The binder covered a surface of the target in which an exposed loop ran from one helix into short strands, with a second helix alongside. The target was a DNA-binding protein from Marinifilaceae, possibly a single domain of it, and the binder was an antibody Fv. All structures and binding outcomes here were computational estimates, and none was measured.

Target sequence: MSLELQEEFVQVRRVDLSALISEFRELKEKIEANTLDYQLDQLCGTSRMVSSPVVCKILGWSRSTFNRRLVDEFNPIPMTKDGRDWVMSREVFTKYYNETYNPQN

Starting design: VH: QVQLVQSGAEVKKPGSSVKVSCKASGDTISNYPSSWVRQAPGQGLEWMGGIIPIYGVTNYAPKFQDTVTITADKSTNTVYMEMRSLRSEDTAVYYCASELYDPDKGEKYAPWGQGTLVTVSS VL: QSALTQPASVSGSPGQSITISCTGTSSDDGFDLPVSWYQQHPGKAPKLMIFDDSKRPSGVSNRFSGSKSGNTASLTISGLQVEDEADYYCSSVDLSTAPRVFGGGTKLTVL

Folding the sequences together gives this model.
Amino acid sequence: MSLELQEEFVQVRRVDLSALISEFRELKEKIEANTLDYQLDQLCGTSRMVSSPVVCKILGWSRSTFNRRLVDEFNPIPMTKDGRDWVMSREVFTKYYNETYNPQN
Amino acid sequence: QVQLVQSGAEVKKPGSSVKVSCKASGDTISNYPSSWVRQAPGQGLEWMGGIIPIYGVTNYAPKFQDTVTITADKSTNTVYMEMRSLRSEDTAVYYCASELYDPDKGEKYAPWGQGTLVTVSS
Amino acid sequence: QSALTQPASVSGSPGQSITISCTGTSSDDGFDLPVSWYQQHPGKAPKLMIFDDSKRPSGVSNRFSGSKSGNTASLTISGLQVEDEADYYCSSVDLSTAPRVFGGGTKLTVL
């Protein structure tokens, strides 16, 4: 057994463990920031409804892209007109997002 | 191929309601957006509203917002249109239509039901 | 008032080409949303002939073509046949009032 292999297994110093914990927390924060629920919490607050500007921001859509997705032949975004704007519940948006971007789930 | 079969003709009195069914065969209706379109005698096509059954989301033309309800029953593969407070002006043929896209062929298929005549007279 | 304007009637002789227009009411960004065309024979349900401005569904003759330029969509029927005599409707999206609207329809007569 080489000395190099023994050094890899012999110690996790207190400093190394602290650095690993910090990296784990940073990774967890990045994952949460990219989850749909986290993004909706940041953009909608306590509202149960998702507006078209929020959809466009989350999905990176222009207004033109959004308009075409409303009438998409294969997978229309399932929004309802509410006055001058388009809305859907968070539940409906989450289902649409999963069906569109995670179809095997 | 998807086929849409609608319920039979109806004669109604003003102020009553009607519920027209549209049953799909050959594929599952819940996978596709569906619309209701009416045509008064000698007139053009008028879009009334639609449903995306997988989400249960409906949209209506403003004219029909208060009198029309569109629903879907996934277990029977059927879409319904109910129109309330009927007037003689609502005498028309009512069509259901779906919009299907076949990703394997890159083609759109838009089946229409045969139409249901609803006559409203006093 | 319809957001899509079509001529009330058009006529042509067998073998000719005819064009049916469909003019939108948008004045600020053009006629940007997709246009579909439907054929309806008397007593029958409409049939989709063109979608997404210019695409043909399977089973539709290549004599039917669609185009869109500026504020006007066009359905062109080449090699006109007697069985092409029907009503023709354009359809598009009007996000201000409804997701879908139809033009007033055009009666094609083959003489």
């Amino acid at each position: 057994m080489s000395l190099e292999l023994q050094e890899e297994f012999v110690q996790v110093r207190r400093v190394d463990l602290s650095a690993l914990i910090s990296e784990f927390r940073e990774l967890k924060e990045k994952i949460e920031a990219n989850t749909l629920d986290y993004q909706l919490d940041q953009l909608c607050g306590t509202s149960r409804m998702v507006s078209s500007p929020v959809v466009c921001k989350i999905l990176g859509w222009s207004r033109s892209t959004f308009n075409r997705r409303l009438v998409d032949e294969f997978n229309p975004i399932p929004m309802t007109k509410d006055g001058r704007d388009w809305v859907m519940s968070r539940e409906v948006f989450t289902k649409y997002y999963n069906e569109t971007y995670n179809p095997q789930n | 191929q998807v086929q849409l079969v609608q319920s039979g003709a109806e004669v109604k009195k003003p102020g009553s309601s009607v519920k027209v069914s549209c049953k799909a065969s050959g594929d599952t209706i819940s996978n596709y957006p569906s619309s209701w379109v009416r045509q008064a005698p000698g007139q053009g096509l008028e879009w009334m509203g639609g449903i995306i059954p997988i989400y249960g989301v409906t949209n209506y033309a403003p004219k029909f917002q208060d009198t029309v309800t569109i629903t879907a029953d996934k277990s029977t593969n059927t879409v319904y249109m109910e129109m309330r407070s009927l007037r003689s002006e609502d005498t028309a043929v009512y069509y259901c239509a779906s919009e299907l896209y076949d990703p394997d062929k890159g083609e759109k298929y838009a089946p229409w039901g045969q139409g249901t005549l609803v006559t409203v007279s006093s | 008032q319809s957001a899509l304007t079509q001529p009330a009637s058009v006529s042509g002789s067998p073998g000719q080409s005819i064009t049916i227009s469909c003019t939108g009411t948008s004045s600020d960004d053009g006629f940007d949303l997709p246009v579909s065309w439907y054929q309806q024979h008397p007593g029958k349900a409409p049939k989709l002939m063109i979608f997404d401005d210019s695409k043909r569904p399977s089973g539709v003759s290549n004599r039917f073509s669609g185009s869109k330029s500026g504020n006007t969509a066009s359905l062109t029927i080449s090699g006109l046949q007697v069985e092409d005599e029907a009503d023709y409707y354009c359809s598009s999206v009007d996000l201000s009032t409804a997701p879908r609207v139809f033009g007033g329809g055009t009666k094609l007569t083959v003489l």

Numbering ran sequentially along each chain, with no antibody scheme, and binder residues are labelled heavy or light. Initially, heavy CDR-H2 lay over the target's Pro76, Pro78 and Lys95, CDR-H3 met its Glu73 and Phe74, and the light chain faced its Asn67, Arg68 and Val71. Each mutant was made from, and compared with, the best design so far, the incumbent.

The first mutant combined heavy Tyr109Ile with light Leu33Ser, Thr97Ser and Ala98Leu, and these seemed to leave predicted affinity lower. Light Leu33 in CDR-L1 had packed against target Asn67, which the smaller serine scarcely reached, and neighbouring light Asp32 lost its hydrogen bond to the backbone of target Arg68. The other mutated positions made little or no contact. A loosened CDR-L1 was a plausible cause, though no mutation was isolated.

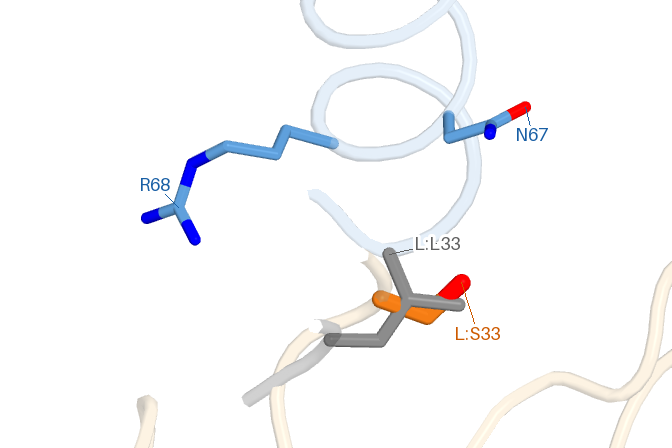
Light Leu33Ser near target Asn67 and Arg68, with the old side chain gray, the new one orange and target residues blue. Only one of the repeated predictions is pictured each time, with dashes for its possible hydrogen bonds; some don't hold up in repeat predictions, and the text doesn't count them.

Scoring light Pro99Val suggested poorer binding. This CDR-L3 proline had only grazed target Val71 and Trp86, and valine made no steady contact. Further away, heavy Thr58 and Asn59 lost their hydrogen bonds along target Met79 to Lys81. Proline restricts the backbone, so it may have helped by holding the loop in shape.

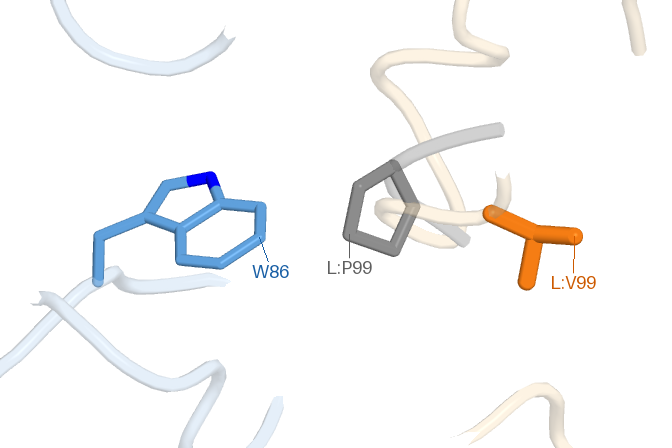
Light Pro99Val beside target Trp86.

With heavy Val57Ile, predicted engagement of the target waned sharply. The CDR-H2 valine had rested on target Pro78 and Met79, whereas the mutant could not be placed reliably. Isoleucine adds just one carbon, which suggested a snug site with little spare room.

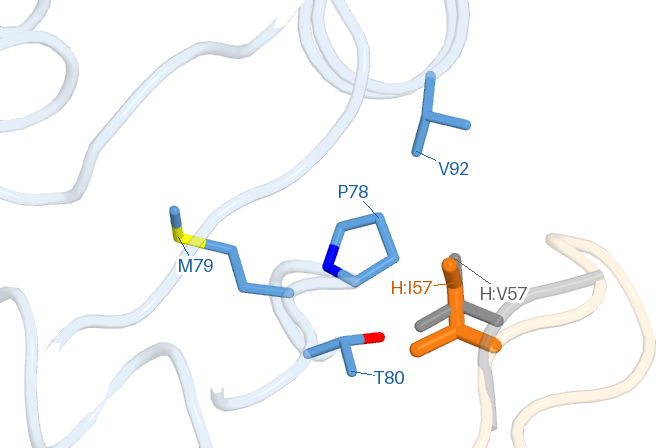
Heavy Val57Ile among target Pro78, Met79, Thr80 and Val92.

Heavy Ile54Leu, Tyr55Asn and Tyr101Met, together with light Leu95Gly, appeared to leave predicted affinity far lower. Heavy Tyr55 had lain against target Pro78, Val92, Lys95 and Tyr96, heavy Tyr101 against target Phe74, and light Leu95 against target Asn67. No dependable complex emerged. Removing so much packing surface could explain this, but the blame could not be apportioned.

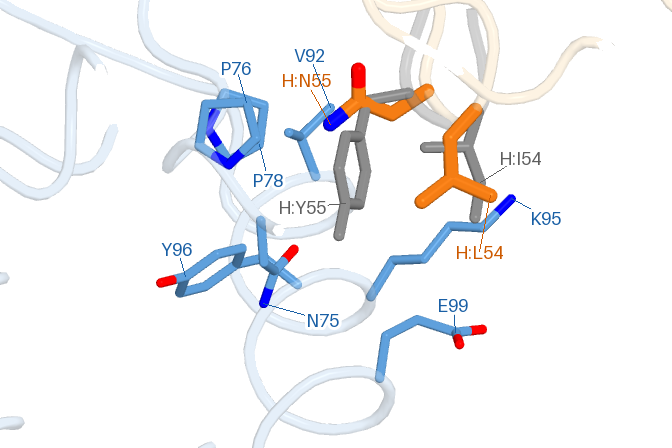
Heavy Tyr55Asn and Ile54Leu, overlaid on the earlier pose near target Pro78, Val92, Lys95 and Tyr96.

Modelling heavy Ile52Leu suggested essentially unchanged binding. Leucine packed on target Pro76 and Pro78 as isoleucine had, although heavy Pro33 slipped off target Pro76. These nonpolar rings apparently accepted either branching pattern at this size. The incumbent stayed.

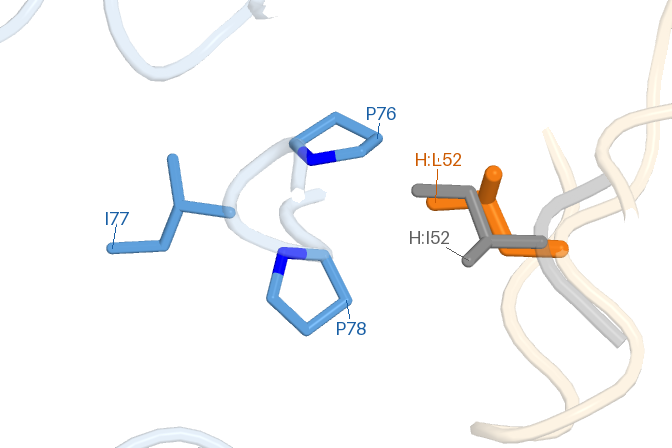
Heavy Ile52Leu against target Pro76, Ile77 and Pro78.

Computed engagement by the light Asp32Tyr mutant fell steeply. The aspartate had hydrogen-bonded to the backbone of target Arg68, and with tyrosine the binding mode became uncertain. A bulky, neutral ring was probably a poor substitute for a small acid beside this arginine-bearing helix.

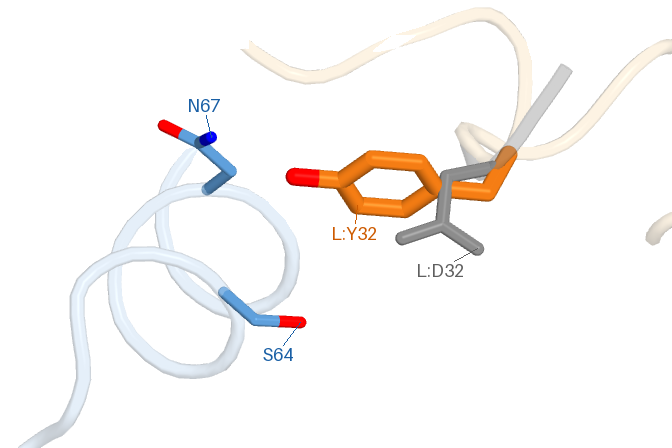
Light Asp32Tyr near target Ser64 and Asn67.

Heavy Pro103Arg with light Ala98Leu seemed to lower predicted affinity. The CDR-H3 proline had packed on target Phe74, while the alanine had no steady partner. The mutant's pose was too uncertain to show new contacts or to implicate either mutation.

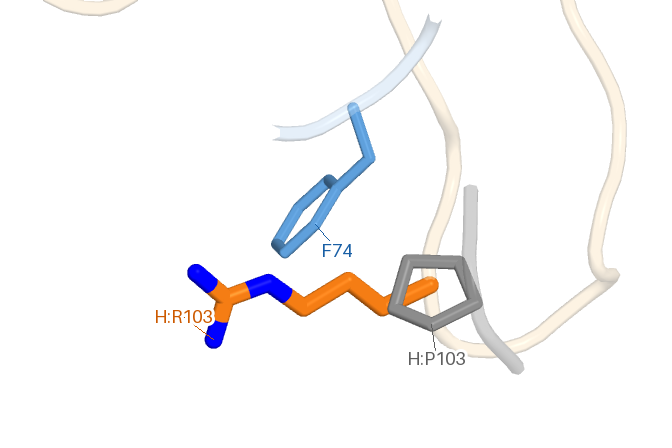
Heavy Pro103Arg beside target Phe74.

Scoring heavy Ile54Gln with light Leu33Ile, Phe51Tyr and Pro99Leu suggested much poorer binding. The original residues had met target Lys95, Asn67, Glu73 and, faintly, Val71 and Trp86, respectively. No trustworthy pose remained. Replacing light Pro99 had already been unfavourable alone, but any of the others might have contributed.

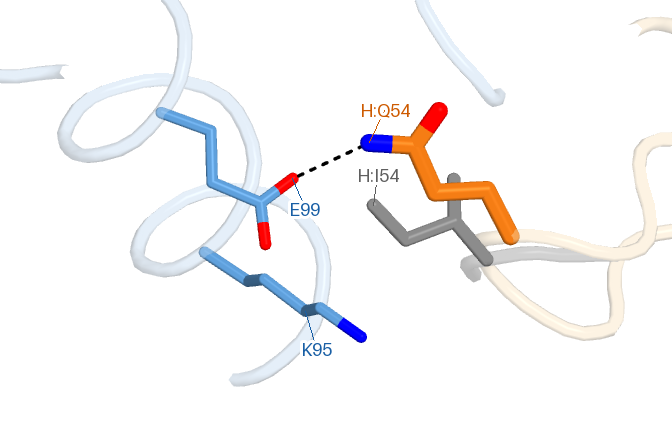
Heavy Ile54Gln near target Lys95 and Glu99.

Predicted engagement intensified with heavy Ile54Leu, Leu100Ile and Lys108Arg plus light Ala98Leu. Heavy Leu54 kept the backbone hydrogen bond to target Lys95 and added packing against that residue, whose long hydrocarbon stem can suit a leucine. Heavy Arg108 lay on target Phe74, where lysine had met target Glu73, and heavy Ile100 brushed the same ring. Light Leu98 reached target Trp86. The added packing may have outweighed lost hydrogen bonds at heavy Thr58 and Asn59, though the credit belonged to the set. This mutant became the incumbent.

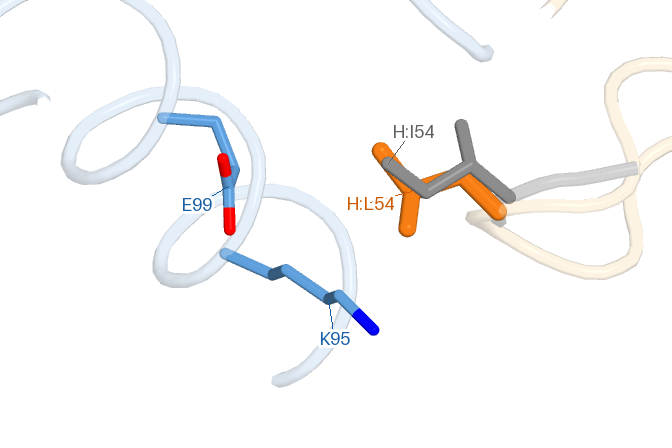
Heavy Ile54Leu beside target Lys95 and Glu99.

Heavy Tyr55Asp appeared to leave predicted affinity far lower. The tyrosine's contacts with target Pro78, Val92, Lys95 and Tyr96 gave way to an unresolved binding mode. Aspartate might in principle pair with the lysine, but a short, charged side chain was presumably unable to cover this largely nonpolar patch.

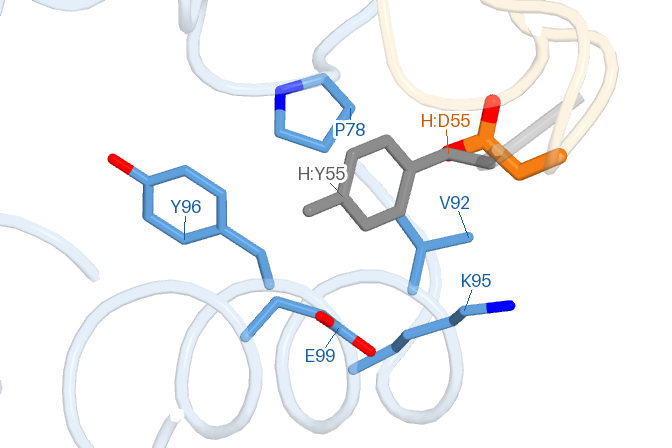
Heavy Tyr55Asp, overlaid on the earlier pose among target Pro78, Val92, Lys95 and Tyr96.

Modelling heavy Thr58Asp and Glu99Asp with light Ser36Gly and Leu95Lys suggested much weaker binding. Heavy Glu99 had packed on target Glu73 and Phe74, light Ser36 had hydrogen-bonded to that glutamate, and light Leu95 had met target Asn67 and Lys81. Heavy Thr58 had only skimmed target Thr80. The mutant had no reliable pose, so losing the serine's hydroxyl and replacing leucine with a charge remained only candidate causes.

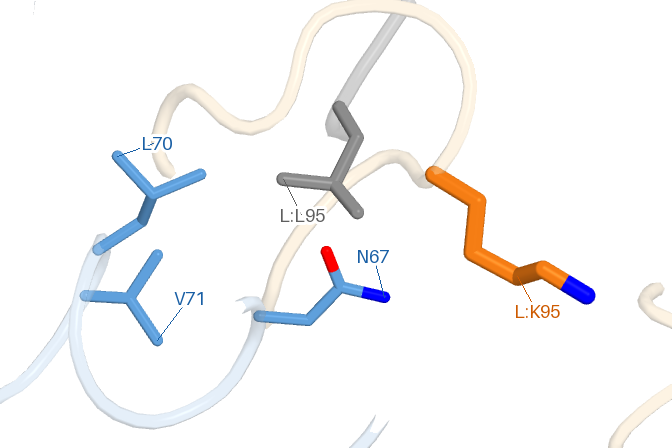
Light Leu95Lys near target Asn67, Leu70 and Val71.

Computed engagement waned greatly with heavy Ile52Val, Ile100Leu and Arg108Lys plus light Leu98Phe. The shorter heavy Val52 lost target Pro78 and hardly touched target Pro76, while light Phe98 did not keep leucine's contact with target Trp86. The two CDR-H3 reversions retained their contacts with target Phe74. Like charges also drew close, including heavy Glu99 and target Glu73. Thinner packing and repulsion could both have contributed.

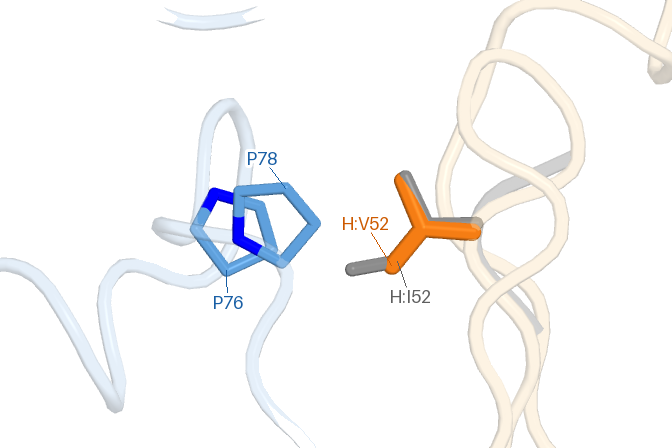
Heavy Ile52Val beside target Pro76 and Pro78.

Heavy Tyr55Asn, now on its own, seemed to leave predicted affinity far lower. The ring's packing around target Pro78 and Tyr96 was replaced by no convincing arrangement. Since neutral asparagine fared as aspartate had, losing the large ring looked more important than introducing a charge.

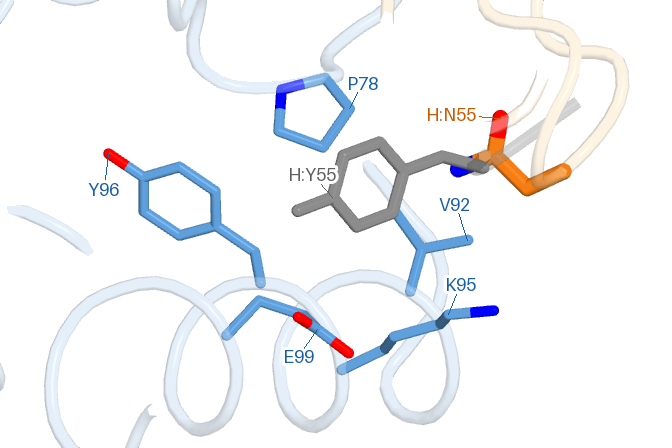
Heavy Tyr55Asn, overlaid on the earlier pose among target Pro78, Val92, Lys95 and Tyr96.

Scoring light Pro57Leu suggested better binding. The CDR-L2 proline had made no steady contact, and leucine just reached target Phe74, while light Leu98 lost its packing on target Trp86. These contacts hardly explained the gain, although extra nonpolar cover for the phenylalanine or a freer backbone might have helped. The mutation was carried forward in the new incumbent.

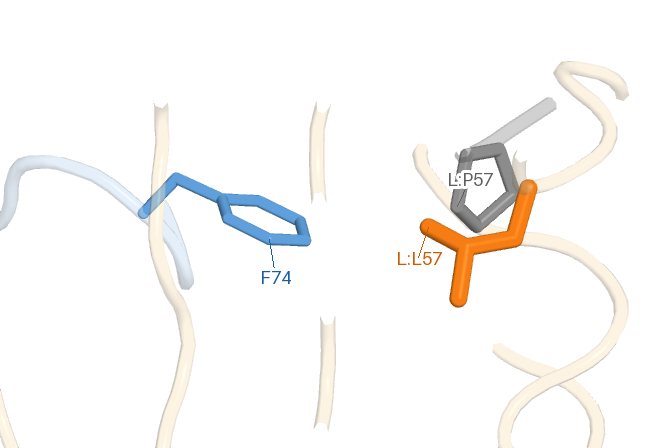
Light Pro57Leu beside target Phe74.

With heavy Ile52Leu and Glu99Asn, predicted engagement strengthened. Heavy Leu52 preserved the packing on target Pro76 and Pro78. Heavy Asn99 still packed on target Glu73 and Phe74, but now also hydrogen-bonded to the glutamate's side chain and backbone: an amide can donate hydrogen bonds where a carboxylate would be repelled. Light Leu48 and Leu57 also settled onto target Phe74. Because heavy Ile52Leu alone had been neutral in the starting design, the asparagine was the likelier source of the gain. Both entered the incumbent.

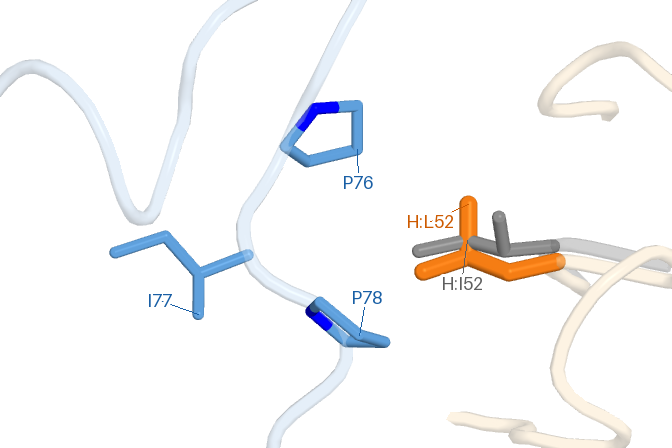
Heavy Ile52Leu against target Pro76, Ile77 and Pro78.

Heavy Ile100Val and Arg108Gln with light Ser36Asp and Leu95Arg appeared to reduce predicted affinity. The heavy mutations left contacts with target Phe74 much as before. Light Asp36, however, put a negative charge beside target Glu73 where serine had offered a hydrogen bond. Light Arg95 lost leucine's backbone bond to target Lys81 and barely reached target Asn67, and CDR-L1 shed contacts too. The light mutations thus seemed the likelier culprits.

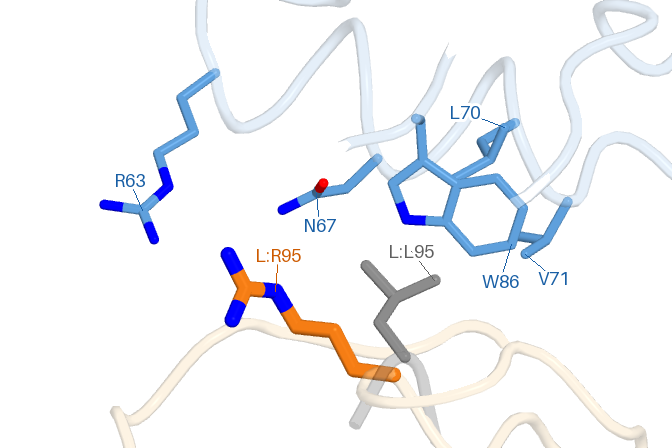
Light Leu95Arg near target Arg63, Asn67, Leu70, Val71 and Trp86.

Modelling heavy Leu52Phe, Tyr55Met and Asn99His with light Asp32Phe suggested far poorer binding. Heavy Phe52 kept target Pro76 but lost Pro78, and heavy Met55 covered much of the tyrosine's patch but missed target Val92. Heavy His99 packed without asparagine's hydrogen bonds to target Glu73, while light Phe32 lost the bond to target Arg68. The cost was probably shared among these losses.

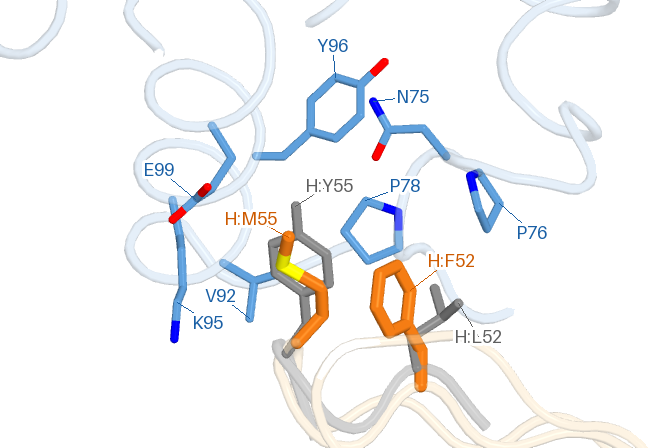
Heavy Tyr55Met and Leu52Phe near target Pro76, Pro78, Val92, Lys95 and Tyr96.

Predicted engagement persisted roughly unchanged with heavy Pro103Arg and Glu107Ile. Neither CDR-H3 position had a steady contact in the incumbent. The arginine merely brushed the target's Glu99, Pro103 and Asn105, and isoleucine found no partner, consistent with both lying at the margin. The incumbent was retained.

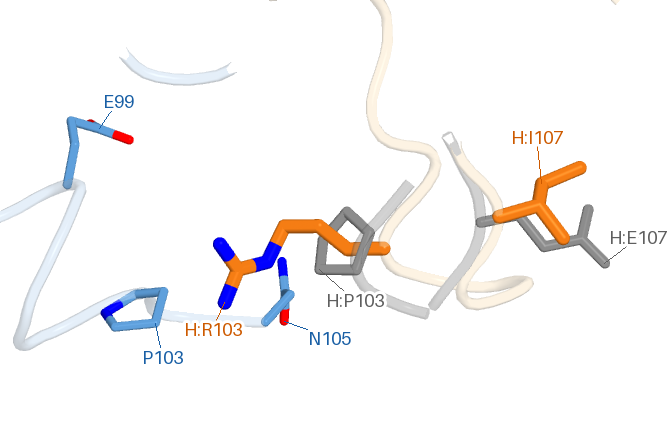
Heavy Pro103Arg and Glu107Ile, shown with target Glu99, Pro103 and Asn105.

The best design overall carried heavy Ile52Leu, Ile54Leu, Glu99Asn, Leu100Ile and Lys108Arg, with light Pro57Leu and Ala98Leu. It had a confidently modelled interface and was predicted to bind far better than the starting design.

Final design: VH: QVQLVQSGAEVKKPGSSVKVSCKASGDTISNYPSSWVRQAPGQGLEWMGGILPLYGVTNYAPKFQDTVTITADKSTNTVYMEMRSLRSEDTAVYYCASNIYDPDKGERYAPWGQGTLVTVSS VL: QSALTQPASVSGSPGQSITISCTGTSSDDGFDLPVSWYQQHPGKAPKLMIFDDSKRLSGVSNRFSGSKSGNTASLTISGLQVEDEADYYCSSVDLSTLPRVFGGGTKLTVL

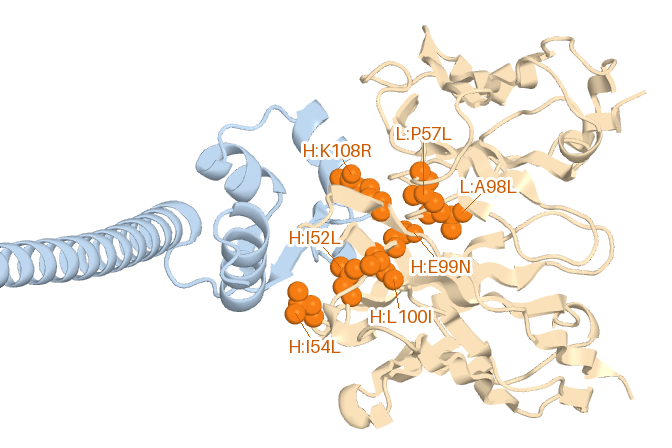
The whole final complex, with the target pale blue, the binder pale orange and side chains that differ from the start as orange spheres.

The predictions favoured closely fitted nonpolar packing around target Pro76, Pro78 and Lys95: leucine or isoleucine at heavy 52, valine at heavy 57 and tyrosine at heavy 55, with leucine at heavy 54 as part of an improved set. They also favoured surrounding target Phe74, finally met by heavy Tyr101 and Arg108 and light Leu48, Phe51 and Leu57.

The charged target residues were best served by complementary partners. Target Glu73 took hydrogen bonds from heavy Asn99 and light Ser36 and a salt bridge from light Arg100. Target Arg68 took a backbone bond from light Asp32 and salt bridges from light Asp52 and Asp53. Leucines at light 33 and 95 covered target Asn67.

The clearest things to avoid were small polar residues at heavy 55, isoleucine at heavy 57, tyrosine at light 32 and valine in place of light Pro99. Less directly, the combined mutants argued against acids beside target Glu73 and against shrinking heavy 52.